The target is putative pterin-4-alpha-carbinolamine dehydratase.

Target sequence: MSRLLTHEEIDRQLNDLPGWAVDGTQIVATFEAPDFPAAIRLVDEVALDAESMNHHPDIDIRWRSVRFVLSTHDQGGLTQLDVELAHQINQAADRIGAQPRG

Starting minibinder sequence: MKEYTLHETVSLLAEAFLELLKKHGLPPNAPISVHLTFPKGKLYTDEDLERFVNRMDRAFKAAS

Computed backbone of the complex, before any changes:
Amino acid sequence: MSRLLTHEEIDRQLNDLPGWAVDGTQIVATFEAPDFPAAIRLVDEVALDAESMNHHPDIDIRWRSVRFVLSTHDQGGLTQLDVELAHQINQAADRIGAQPRG
Amino acid sequence: MKEYTLHETVSLLAEAFLELLKKHGLPPNAPISVHLTFPKGKLYTDEDLERFVNRMDRAFKAAS
């Protein structure tokens, strides 16, 4: 069972996660895919990672823009599972050609 | 009543997307004004899939 990460731990971990930012008790990132089919493929790959980890993001697709929101809701904050899934999402985005937007 | 995981849902939507492109005569890079939301912890049903497909179909129709 993962423990809550401190603010300092989160800031340190985000140094290695381009595109991710803290938003309250969550981390968020948005990726721009080349087109809508690529956005769907990104979400599908992330869905497989989430299922494997039994840890799921909130996902919002707007055309070819995909927003992910991560938190460990039952603990009221961020855990190492959130950081691990963010790394998996960045790797999937690289494979798809989706670029971080912010 | 069948329930779908996120991956199963997205896989089915990817297939439906390709069918909708053919139906409306659109290229895969057509700018489509569609917004799909997948909240964590949700189990998806056939009704949810139908809602997603209908949203895509309306967006494709508007783009065609």

All structures and effects on binding described here are computed predictions, not laboratory measurements.

## Design 1: P31E

Is it true that P31E would leave binding to the target unaffected? No, predicted binding drops. Pro31, in a binder loop, rests against target Trp63, and with glutamate there the binder cannot be reliably placed. A charged side chain probably makes a poor partner for that aromatic ring. The starting design remains the incumbent.

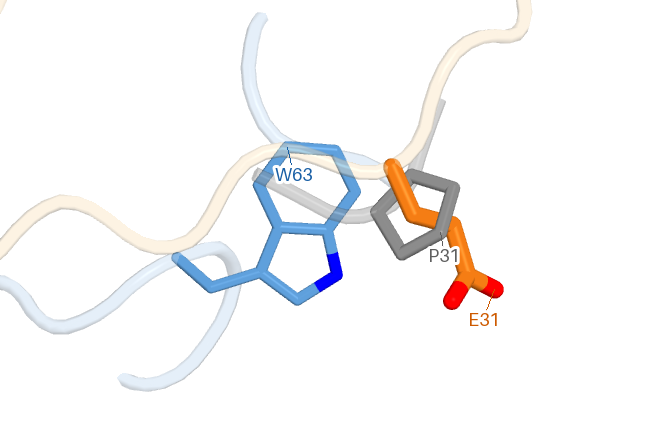
P31E beside target Trp63, with the old side chain in gray, the new one in orange and the target in blue. Throughout, dashed lines are the polar contacts of just the one model drawn; the description keeps to bonds found in a majority of the models.

## Design 2: A30L

Does A30L make the binder–target association less stable? Yes, it is predicted to be far less stable. The binder's Ala30 hydrogen-bonds to target Trp63 through its backbone, and the leucine version has no trustworthy bound structure. The loop may lack room for a larger side chain, though there are no new contacts to confirm this.

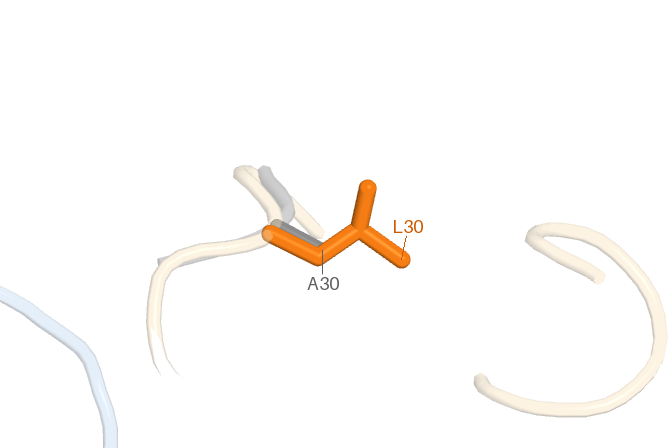
A30L in the binder, with no target residue near enough to show.

## Design 3: K40R

If we make K40R, do we lose affinity? No, we gain predicted affinity. In its binder loop, Lys40 lies against target His56, Pro57 and Asp58 and hydrogen-bonds to Asp58 and Ser71. Arginine gives up the Pro57 contact but adds a salt bridge to Asp58 and a hydrogen bond to the backbone of target Val69. Its broad guanidinium group can engage several acceptors at once, which likely explains the gain. This design becomes the incumbent.

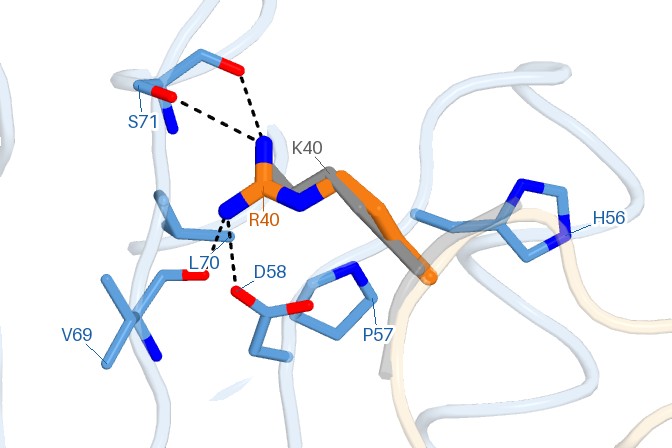
K40R among target His56, Pro57, Asp58, Val69, Leu70 and Ser71.

## Design 4: H35S

Tighter or looser binding after H35S? Looser, the prediction says. His35, on the binder's strand, lies across target Asp60 and Arg62 and hydrogen-bonds to Asp60. Serine only grazes target Ile61 and Arg62, and seems too short to cover this part of the target's strand.

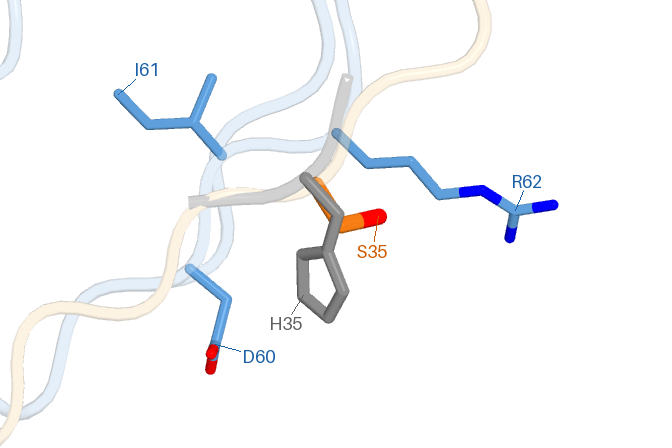
H35S opposite target Asp60, Ile61 and Arg62.

## Design 5: I32K

Would I32K leave binding unaffected? No, binding is expected to drop. The binder's loop residue Ile32 just brushes target Trp63, while lysine finds no lasting partner. Binder Ala30 and Val34 settle against Trp63, but binder Met56 loses target Phe36. A charge is plausibly unwelcome beside these aromatic residues.

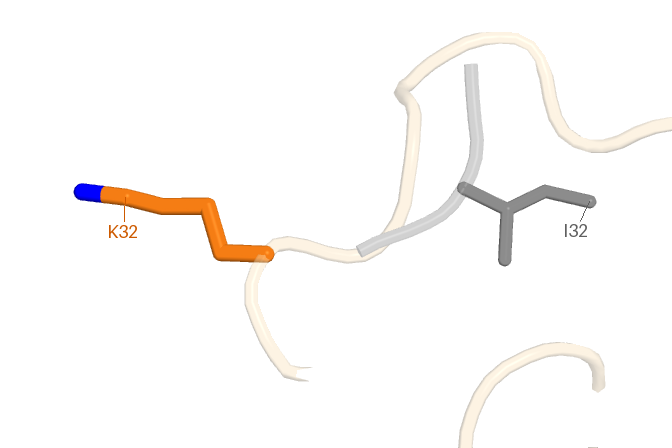
I32K, with the old binder overlaid on the new pose and no target residue close enough to draw.

## Design 6: E19K

Does E19K destabilize the association? Yes, the modelled complex is less stable. Neither side chain at this position on the binder's first helix keeps contact with the target. A hydrogen bond from binder Ser11 to target Asp44 disappears, so the effect may be indirect, but the contacts do not show how.

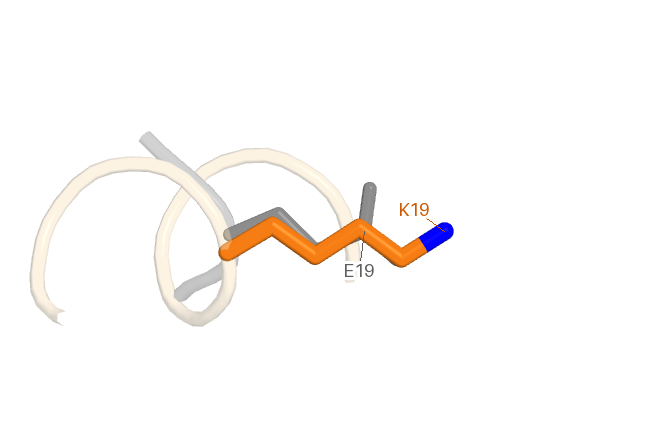
E19K in the binder, with no target residue within drawing range.

## Design 7: R40Y

If we make R40Y, does affinity suffer? Yes, predicted affinity falls. Tyrosine leans on target His56 and His73 and keeps the backbone hydrogen bond to Asp58. It loses the salt bridge and the hydrogen bonds to target Val69 and Ser71, suggesting that ring packing cannot replace a positively charged donor here. The incumbent keeps Arg40.

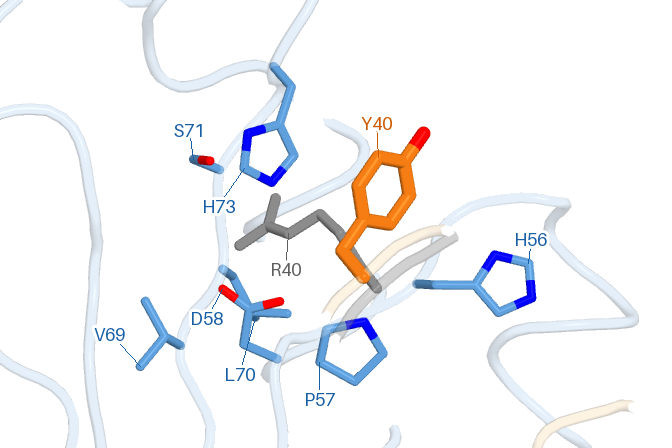
R40Y among target His56, Pro57, Asp58, Val69, Leu70, Ser71 and His73.

## Design 8: H35I

Is binding tighter or looser after H35I? It is computed to be looser. Isoleucine still meets target Arg62, but loses both the packing and the hydrogen bond with target Asp60. A branched hydrocarbon appears less able than histidine's flat ring to span these charged residues.

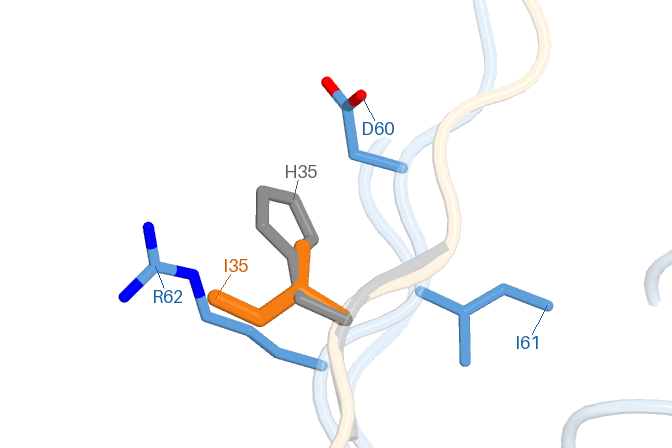
H35I facing target Asp60, Ile61 and Arg62.

## Design 9: S11N

Is it true that S11N would leave binding unaffected? Yes, predicted binding is essentially unchanged. From the binder's first helix, serine and asparagine each hydrogen-bond to target Asp44, so either small polar group seems to serve. The incumbent keeps Ser11.

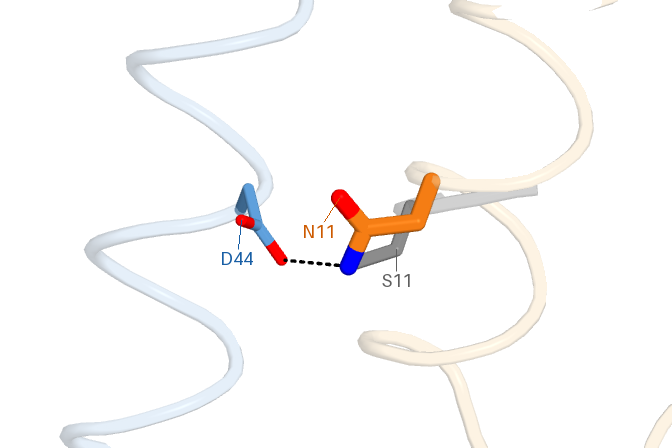
S11N next to target Asp44.

## Design 10: S33D and F60M

Do S33D and F60M together make the association less stable? No, it is predicted to become far more stable. Binder position 33 sits in a loop and position 60 in the second helix, and neither holds a contact with the target before or after. Binder Ile32 now sits against target Trp63, but that hardly explains so large a gain, and neither mutation can be credited separately. Both enter the incumbent.

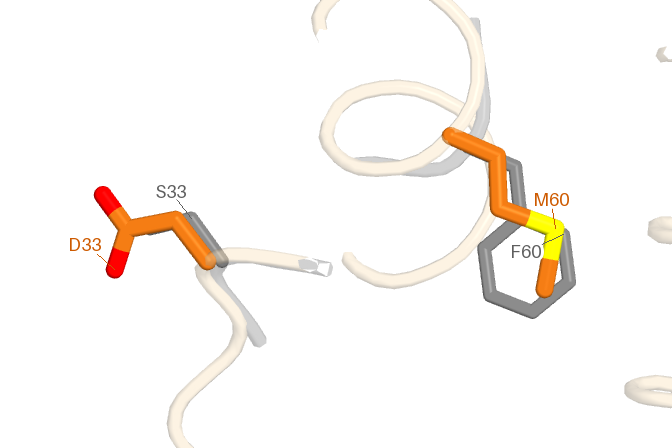
S33D and F60M, with no target residue near enough to appear.

## Design 11: I32F

If we make I32F, do we lose affinity? No, computed affinity rises. The binder's Ile32 touches target Trp63, whereas phenylalanine also reaches target Phe36. Binder Arg40 picks up target Pro57, while binder Ala30 loses its hydrogen bond to Trp63. Bridging the aromatic side chains likely outweighs that loss, and the incumbent takes on Phe32.

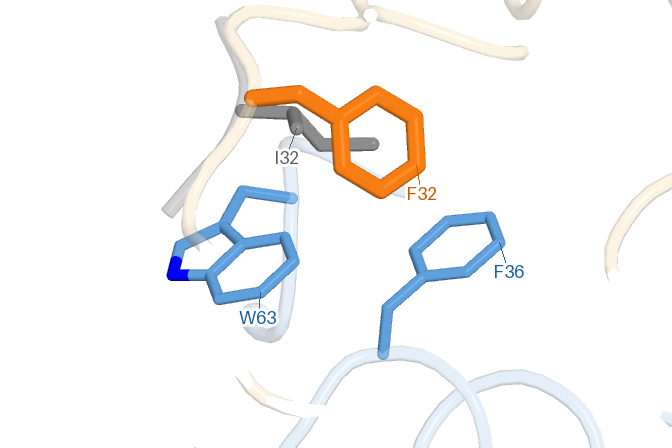
I32F with target Phe36 and Trp63.

## Design 12: F32M

Tighter or looser after F32M? Predicted binding is looser. Methionine keeps target Trp63 but no longer meets target Phe36, which supports the idea that the bridge matters. Elsewhere, binder His7 and Val34 gain packing against target Asp44 and Trp63 respectively, while binder Arg40 loses target Pro57. Phe32 stays in the incumbent.

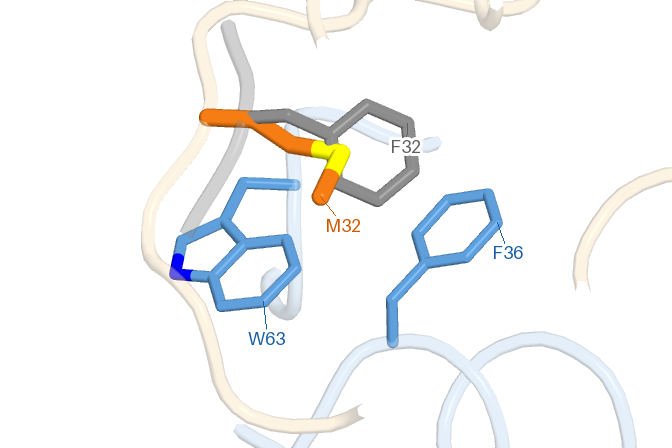
F32M near target Phe36 and Trp63.

## Design 13: H35Y

Would binding be unaffected by H35Y? Yes, it is predicted to stay about the same. Tyrosine gives up histidine's hydrogen bonds to target Asp60 and Arg62 but still lies across both. Since serine and isoleucine lose that coverage and fare worse, a flat ring may matter more than the hydrogen bonds. The incumbent retains His35.

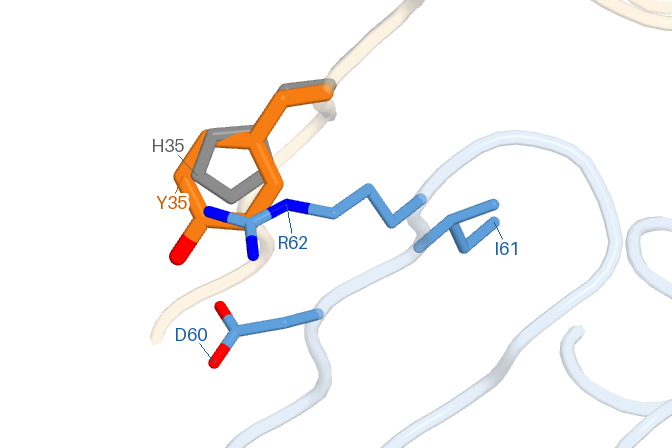
H35Y alongside target Asp60, Ile61 and Arg62.

## Design 14: F17A

Does F17A make the complex less stable? No, its predicted stability increases. Phe17, on the binder's first helix, contacts target Phe36 and Pro37, and alanine keeps only Phe36. However, binder Leu18 and Leu21 now reach Pro37, and binder Val10 gains target Val43. Removing the bulky ring may let the whole helix seat more closely. This design becomes the incumbent.

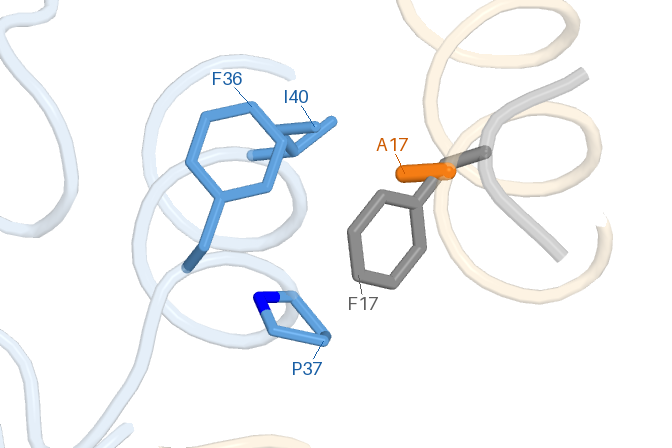
F17A by target Phe36, Pro37 and Ile40.

## Design 15: P31Y and F32L

If we make P31Y and F32L, do we lose affinity? No, predicted affinity is roughly kept. Binder Tyr31 rests on target Trp63 as proline does, and binder Leu32 still spans target Phe36 and Trp63. Preserved hydrophobic packing could explain the tie, although the mutations might also offset each other. Neither is carried forward.

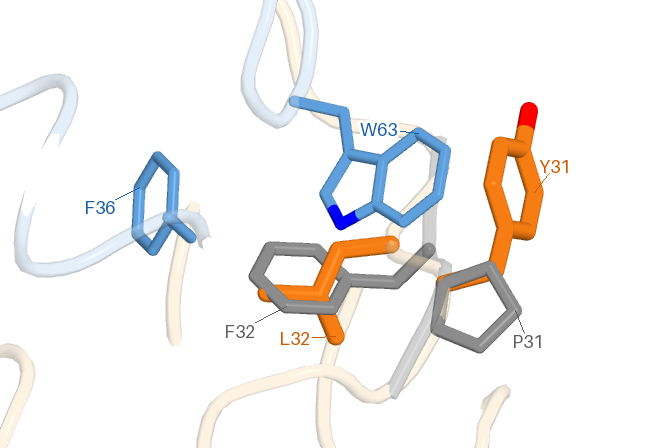
P31Y and F32L with target Phe36 and Trp63.

## Design 16: F32W

Does F32W tighten or loosen binding? It loosens modelled binding. Tryptophan still touches target Phe36 and Trp63, but binder Met60, which contacts Phe36 in the incumbent, loses that hold. The larger ring may crowd its neighbour, and new contacts from binder Pro28 to target Pro37 and binder Arg40 to target Val69 apparently do not compensate. The incumbent stands.

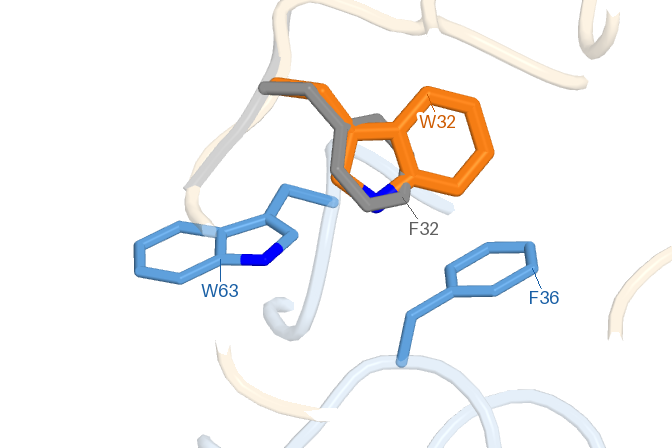
F32W beside target Phe36 and Trp63.

## What the target wants

The best is design 14, which carries F17A, I32F, S33D, K40R and F60M and is predicted to bind far better than the start.

Its sequence: MKEYTLHETVSLLAEAALELLKKHGLPPNAPFDVHLTFPRGKLYTDEDLERFVNRMDRAMKAAS

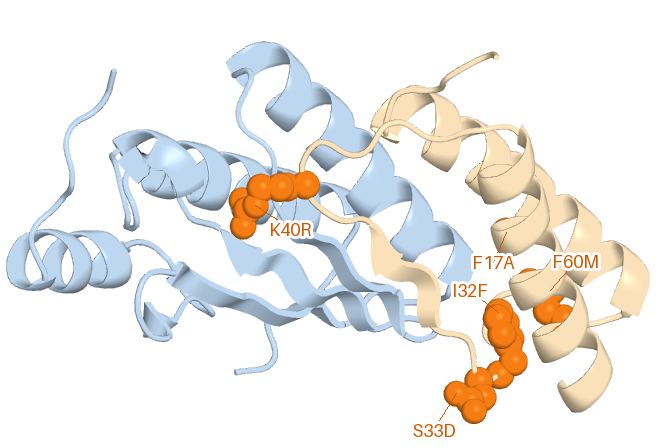
The whole final complex, with the target pale blue, the binder pale orange and side chains that differ from the start as orange spheres.

The predictions favor a binder whose Val34, Leu36 and Phe38 pair backbone to backbone with target Trp63, Ile61 and Ile59. Along this stretch, binder position 35 does best with histidine or tyrosine over target Asp60 and Arg62, and position 40 with arginine for target Asp58.

Around target Phe36 and Trp63, they favor hydrophobic groups of fitting size, with binder Pro31 on Trp63, Phe32 bridging the rings, and Met56 and Met60 on Phe36. The gain from binder Asp33 and Met60 is known only as a pair. On the binder's first helix, a small residue at 17 goes with leucine packing against target Pro37, while binder His7 hydrogen-bonds to target Asp44 and binder Leu6 and Val10 cover the target's helix.

In the binder, the predictions argue against leucine at 30, glutamate at 31, lysine at 19 or 32, serine or isoleucine at 35, tyrosine at 40, and trading Phe32 for methionine or tryptophan.